Side chains at the interface of a minibinder and a ciliate adenylate kinase

The surface we are looking at belongs to the adenylate kinase isoenzyme 6 homolog from Ciliophora. It is a mostly helical patch where hydrophobic side chains lie among polar and acidic ones, and a 63-residue minibinder covers it with two helices.

Here is the target: MEIRAPNILITGTPGTGKTTLARLLEDQLNETIDFPKFEVISLGALINEKHLYKNWNEQFQVPEFDEDLVCDAIEADIRRGGKIVDFHSCAFFPPDWFHYIVLLRASNTNIFDRLSERGYPEPKIQENVQCEIFQVCKDEVEDSYPKEKILERNSDTIVEMERNVEEIIELIKKTVEDNKHT

And here is the starting binder: SEIARLEAQLNPIIAQFQEDMARAGASGSDGERARLHREQRELVAQGRPLFAQLMEAIKERLQ

In silico complex, binder last:
Amino acid sequence: MEIRAPNILITGTPGTGKTTLARLLEDQLNETIDFPKFEVISLGALINEKHLYKNWNEQFQVPEFDEDLVCDAIEADIRRGGKIVDFHSCAFFPPDWFHYIVLLRASNTNIFDRLSERGYPEPKIQENVQCEIFQVCKDEVEDSYPKEKILERNSDTIVEMERNVEEIIELIKKTVEDNKHT
Amino acid sequence: SEIARLEAQLNPIIAQFQEDMARAGASGSDGERARLHREQRELVAQGRPLFAQLMEAIKERLQ
Repeated sequence: MEIRAPNILITGTPGTGKTTLARLLEDQLNETIDFPKFEVISLGALINEKHLYKNWNEQFQVPEFDEDLVCDAIEADIRRGGKIVDFHSCAFFPPDWFHYIVLLRASNTNIFDRLSERGYPEPKIQENVQCEIFQVCKDEVEDSYPKEKILERNSDTIVEMERNVEEIIELIKKTVEDNKHT
Repeated sequence: SEIARLEAQLNPIIAQFQEDMARAGASGSDGERARLHREQRELVAQGRPLFAQLMEAIKERLQ
């Protein structure tokens, strides 16, 4: 099935700036491209809003999202194209859904600081910093997608974030233009 | 700095962990995968006190 506009997955450890990057990309793409229109899907929020959990009766035992429910919830959006999805996990998506996977990285100090500002309890902050140290999200991306689709970017400073936005926008614009000629 | 020093001490542990992960993914041998996963668990245990020190150093900097 042909997807008209590219879909982008933004992934990485909580605290690496995924949602910020996604929103900046949406705003700037829609300002510079008349068509197609791009839209962010923040899966963490969607899962909570639509209660996409594995088992209602097991909420005290396993508070985990249901991969099939998540995929079902966004499949129609993905088929329309032009979706910027942000989520910390990526192994369960059909691999042909995304044209590019952006893996964000950040320093241990920045992840700690950003999660602390979000109000995470300290044990949760430490768990996420440990996940970044052991490159859990990086391993998942590299196991799930071919290297030519993966863009690994550092996102510690405003300057780095601005550069990441510029590079990703140019890549998406080129893909949109190339698709018009095929 | 104390954060940089601790990160430098963690780096070789992490590098070996990642090498073991890659070798386990490429291996056709159940025995070799099991050995590599055991080594990975040992590397996590080796790194645990350094990680604890790193968390304390970060908290001190952010005060």

Every structure and binding outcome here is computed, and none is measured. Each mutant is made from, and compared with, the best design so far, which we call the baseline. Mutations are always in the binder.

We begin with M55E, which appears severely detrimental to predicted binding. M55, on the binder's second helix, rests against the target's F112, Q126 and V129. With glutamate there, the binder cannot be placed with confidence. The likely problem is burying a charge, which gives up its surrounding water and finds no opposite charge in return. We keep methionine.

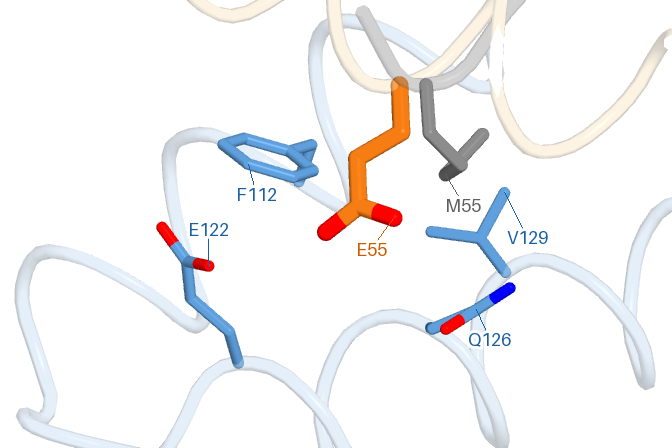
M55E with target residues F112, E122, Q126 and V129, showing the old side chain in gray, the new one in orange and the target in blue. Throughout, dashed lines are the polar contacts of just the one model drawn; the text follows the consensus of the predictions, so the two can differ.

Next we look at F51N, and the prediction is reduced binding. F51, a turn earlier on that helix, spreads across the target's Q126, V129, Q130 and I133. Asparagine offers only a hydrogen bond to Q130, while the binder's L54 comes to touch target N108. Apparently these do not repay the lost hydrophobic contact, and the baseline stands.

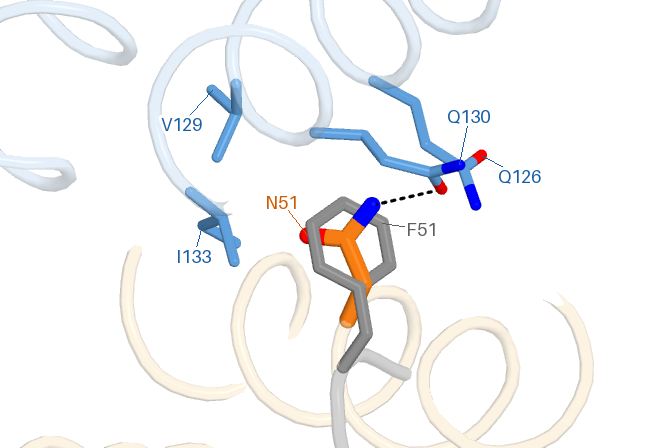
F51N with target residues Q126, V129, Q130 and I133.

With M21H, the binder is predicted to hold tighter than the baseline. On the first helix, methionine only grazes the target's D139. Histidine settles against D139 and forms a hydrogen bond with target D143. A ring that can donate hydrogen bonds plausibly suits this acidic patch better than a greasy chain does. We carry M21H forward.

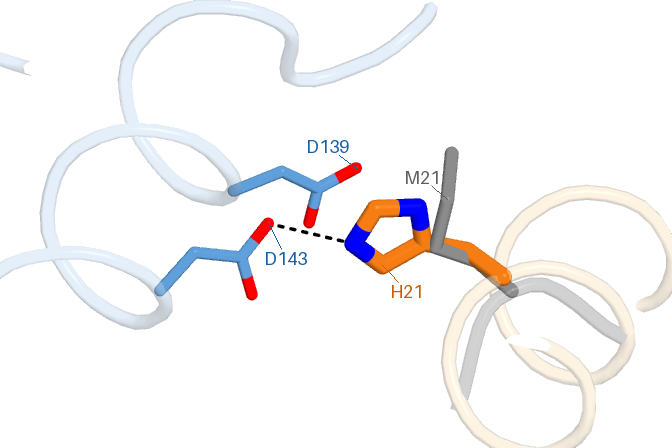
M21H with target residues D139 and D143.

I14F+F51H appears strongly detrimental to modelled binding. In the baseline, I14 on the first helix and F51 on the second both meet the target's I133. The mutant yields no reliable arrangement of the complex, so we have no new contacts to read. A polar ring at 51 or extra bulk at 14 could be responsible, and this pair cannot separate them. Neither is kept.

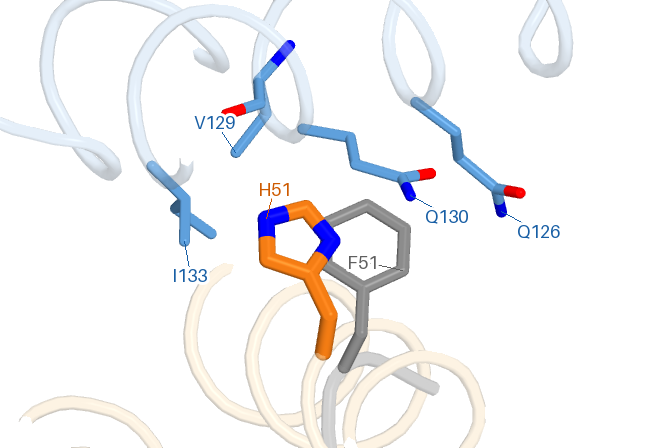
F51H, laid onto the earlier design's pose, with target residues Q126, V129, Q130 and I133.

For E7H, the prediction is sharply reduced binding. E7, early in the first helix, hydrogen bonds to the target's N108, but so does histidine. Elsewhere, binder Q18 loses a hydrogen bond to target D139, and binder L62 gains contact with target T109. These contacts do not readily explain so large a drop, though glutamate's charge may matter. E7 stays.

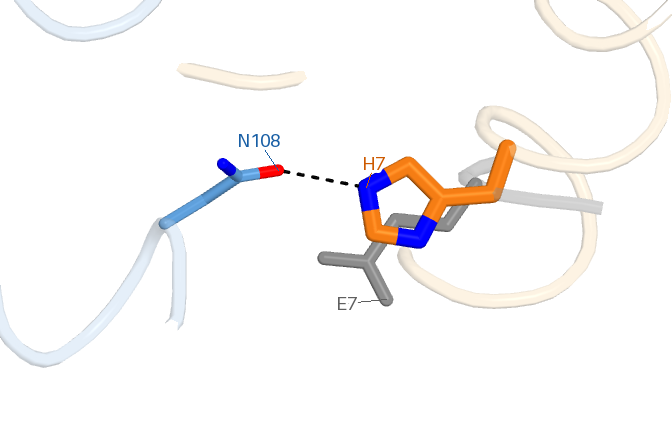
E7H with target residue N108.

With Q18Y, we expect a far looser binder than the baseline. From the first helix, Q18 lies against the target's Q135 and hydrogen bonds to D139 and the backbone of F134. With tyrosine, the placement of the binder becomes uncertain. Perhaps a broad, rigid ring cannot fit where a slender, flexible side chain reaches its polar partners. We retain glutamine.

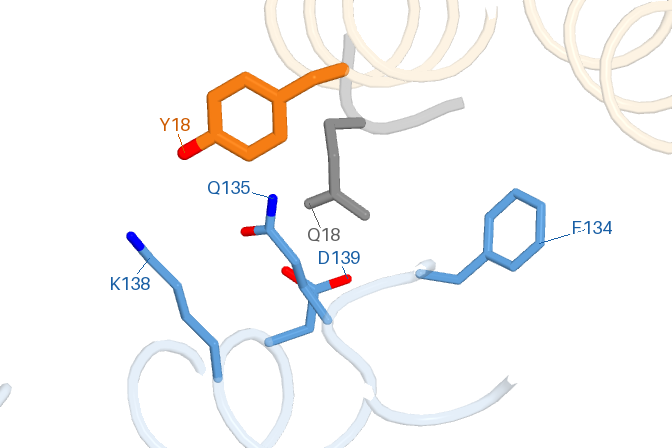
Q18Y with target residues F134, Q135, K138 and D139.

I14F+F17Q appears detrimental to predicted binding. On the first helix, F14 keeps the contact with target I133 and adds F134, and Q17 still touches F134 as F17 did. Farther along, however, binder Q18 loses target Q135, and binder H21 loses D139 and D143. The pair may shift how this helix sits, although we cannot blame either mutation alone. The baseline is unchanged.

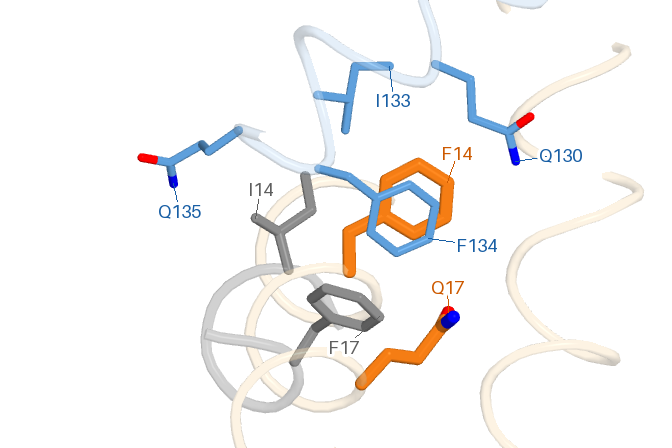
I14F+F17Q with target residues Q130, I133, F134 and Q135.

Now take N11E, where the prediction is enhanced binding. Neither side chain at this first-helix position makes a lasting contact with the target, and the only addition is distant, between binder L62 and target T109. The contacts leave the gain largely unexplained. One possibility is that glutamate, a better helix former than asparagine, steadies the binder. N11E joins M21H in the baseline.

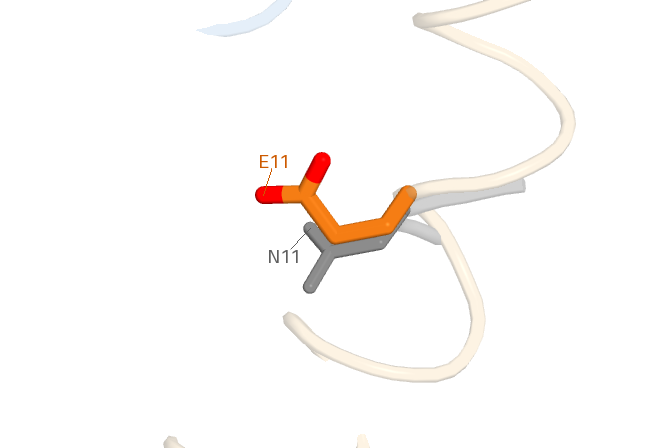
N11E, with no target residue close enough to be drawn.

With F51I+A52L, the modelled binder is likely tighter than the baseline. On the second helix, isoleucine keeps the target's Q130 and I133 but gives up Q126 and V129. Leucine next door reaches Q126, where alanine had no stable contact. Their neighbors adjust too: binder V44, L54 and M55 gain target Q130, N108 and I125, respectively, while binder M55, K59 and L62 lose their packing against V129, E122 and T109.

Two medium hydrophobic side chains may follow this surface better than a large one beside a tiny one. The credit belongs to the pair, and we carry both forward.

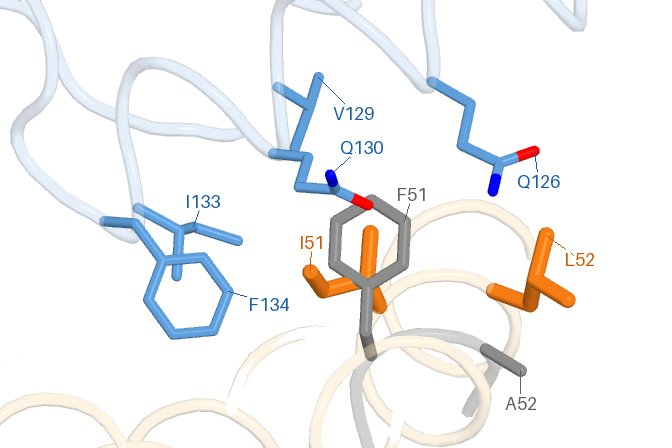
F51I+A52L with target residues Q126, V129, Q130, I133 and F134.

I13V appears inconsequential for predicted binding. In the current baseline, I13 on the first helix leans on the target's F134, and valine does the same. The extra carbon of isoleucine seems dispensable, but with no clear gain, I13 remains.

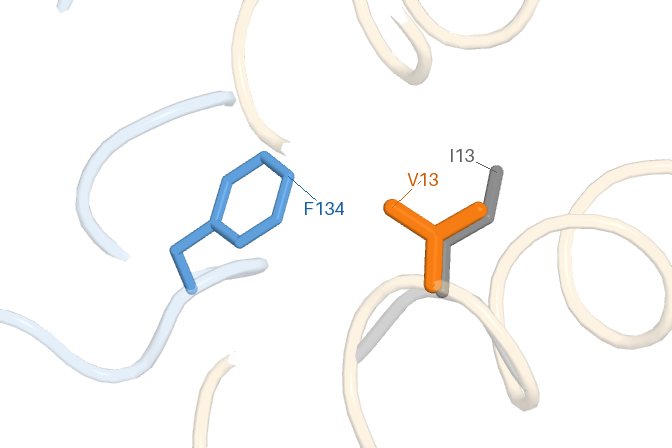
I13V with target residue F134.

Turning to K59L, the prediction is essentially no change in binding. K59, late in the second helix, lies against the target's F112 and forms a salt bridge with E122. Leucine keeps the F112 contact and loses the bridge, but binder E56 also ceases to sit near the like-charged E122. These effects may cancel, or the bridge may simply be worth little. Lysine stays.

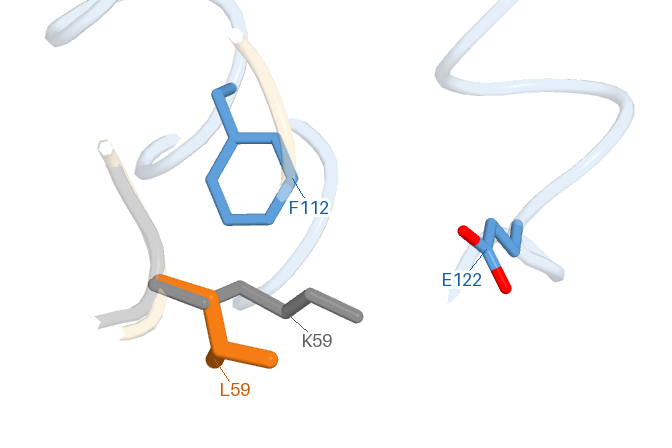
K59L with target residues F112 and E122.

With Q18K, computed binding is on par with the baseline. Glutamine's hydrogen bond to the backbone of target F134 disappears, but lysine lies along Q135 and D139, hydrogen bonding to the former and making a salt bridge with the latter. Set beside tyrosine, this suggests that the site accepts flexible side chains with a hydrogen bond donor at the tip. We continue with Q18.

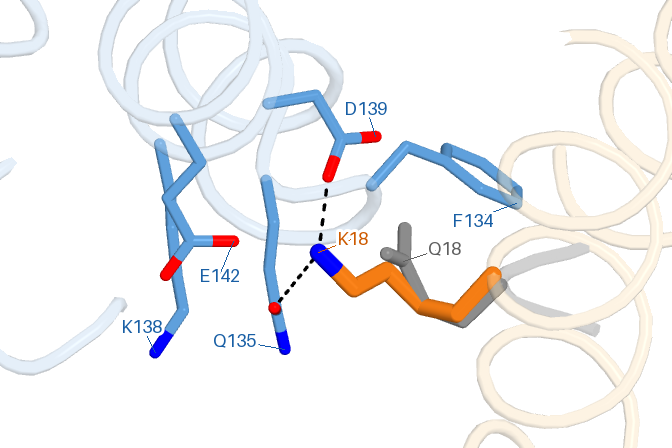
Q18K with target residues F134, Q135, K138, D139 and E142.

I51Y appears highly detrimental to predicted binding. Tyrosine touches the target's Q130 but loses I133. Meanwhile, binder V44 loses target Q130, and binder M55 regains V129. Phenylalanine was accommodated here in earlier baselines, so the ring alone is an unlikely explanation. The hydroxyl may be hard to bury, or the neighboring L52 may now leave less room. We keep isoleucine.

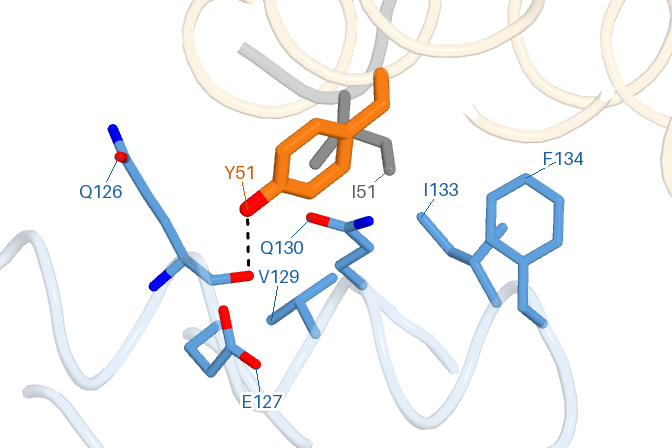
I51Y with target residues Q126, E127, V129, Q130, I133 and F134.

When we look at E7S, the prediction is reduced binding. The short serine loses the hydrogen bond to target N108. Elsewhere, binder R61 loses its contact with target T109 and its salt bridge to D113, and binder M55 leaves I125. Binder R48 gains a hydrogen bond to target Q130, and binder L62 meets F112 and D113. Since histidine kept the N108 bond and still fared badly, glutamate's charge or shape probably contributes something more. E7 is retained.

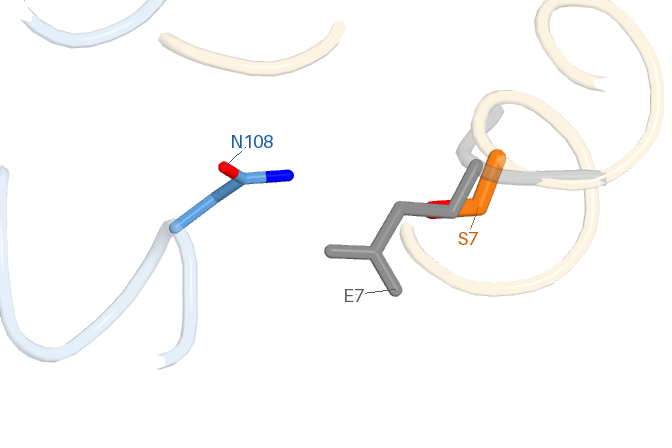
E7S with target residue N108.

With I14V+I58F, expected binding is about level with the baseline. V14 keeps the target's I133 and adds F134, while F58, on the second helix, covers the same N108, T109 and F112 as isoleucine. Binder L10 and K59 gain packing against target I133 and E122, respectively, whereas binder V44, L54 and R61 lose Q130, N108 and T109. Both mutations may be neutral, or they may offset each other. Neither is adopted.

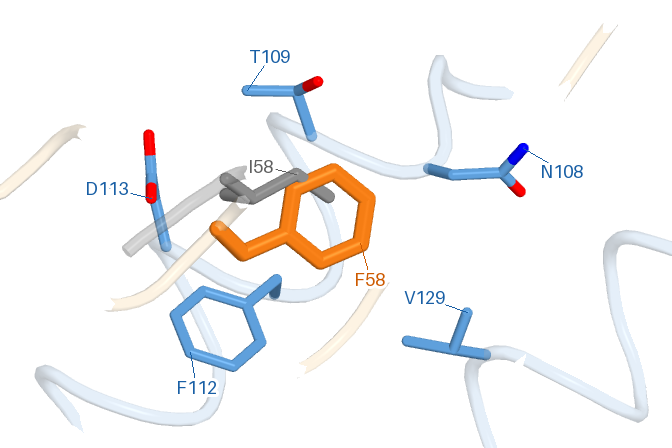
I58F with target residues N108, T109, F112, D113 and V129.

The best design of the series is therefore N11E+M21H+F51I+A52L. It ranks far above the start in predicted binding, and its interface is modelled with confidence.

Here is its sequence: SEIARLEAQLEPIIAQFQEDHARAGASGSDGERARLHREQRELVAQGRPLILQLMEAIKERLQ

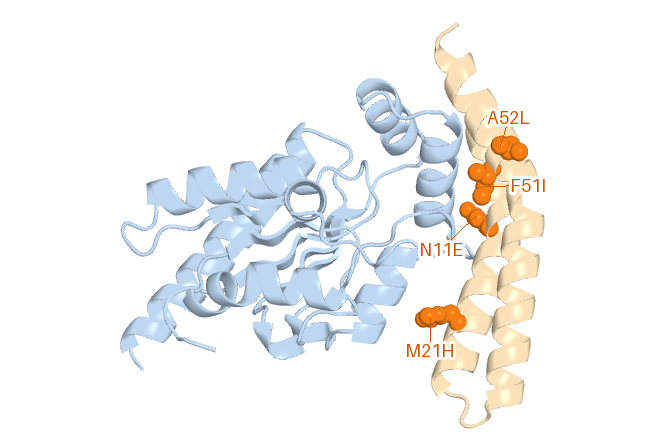
The whole final complex, with the target in pale blue, the binder in pale orange and the side chains of N11E+M21H+F51I+A52L as orange spheres.

So what does this target want from a binder? The predictions favor a hydrophobic center. On the second helix, that means methionine at 55 against the target's F112, I125 and Q126, the isoleucine and leucine pair at 51 and 52 over Q126, Q130 and I133, and a nonpolar side chain at 58. On the first helix, hydrophobic residues at 13, 14 and 17 cover the target's I133 and F134.

Around that center, they favor particular polar side chains: glutamate at 7 facing target N108, glutamine or lysine at 18 beside Q135 and D139, and histidine at 21 by D139 and D143. Glutamate at 11 is preferred too, without any steady contact, while positions 13 and 59 allow some latitude. What they disfavor is a negative charge at 55, a polar group at 51, tyrosine at 18, and trading the glutamate at 7 for histidine or serine.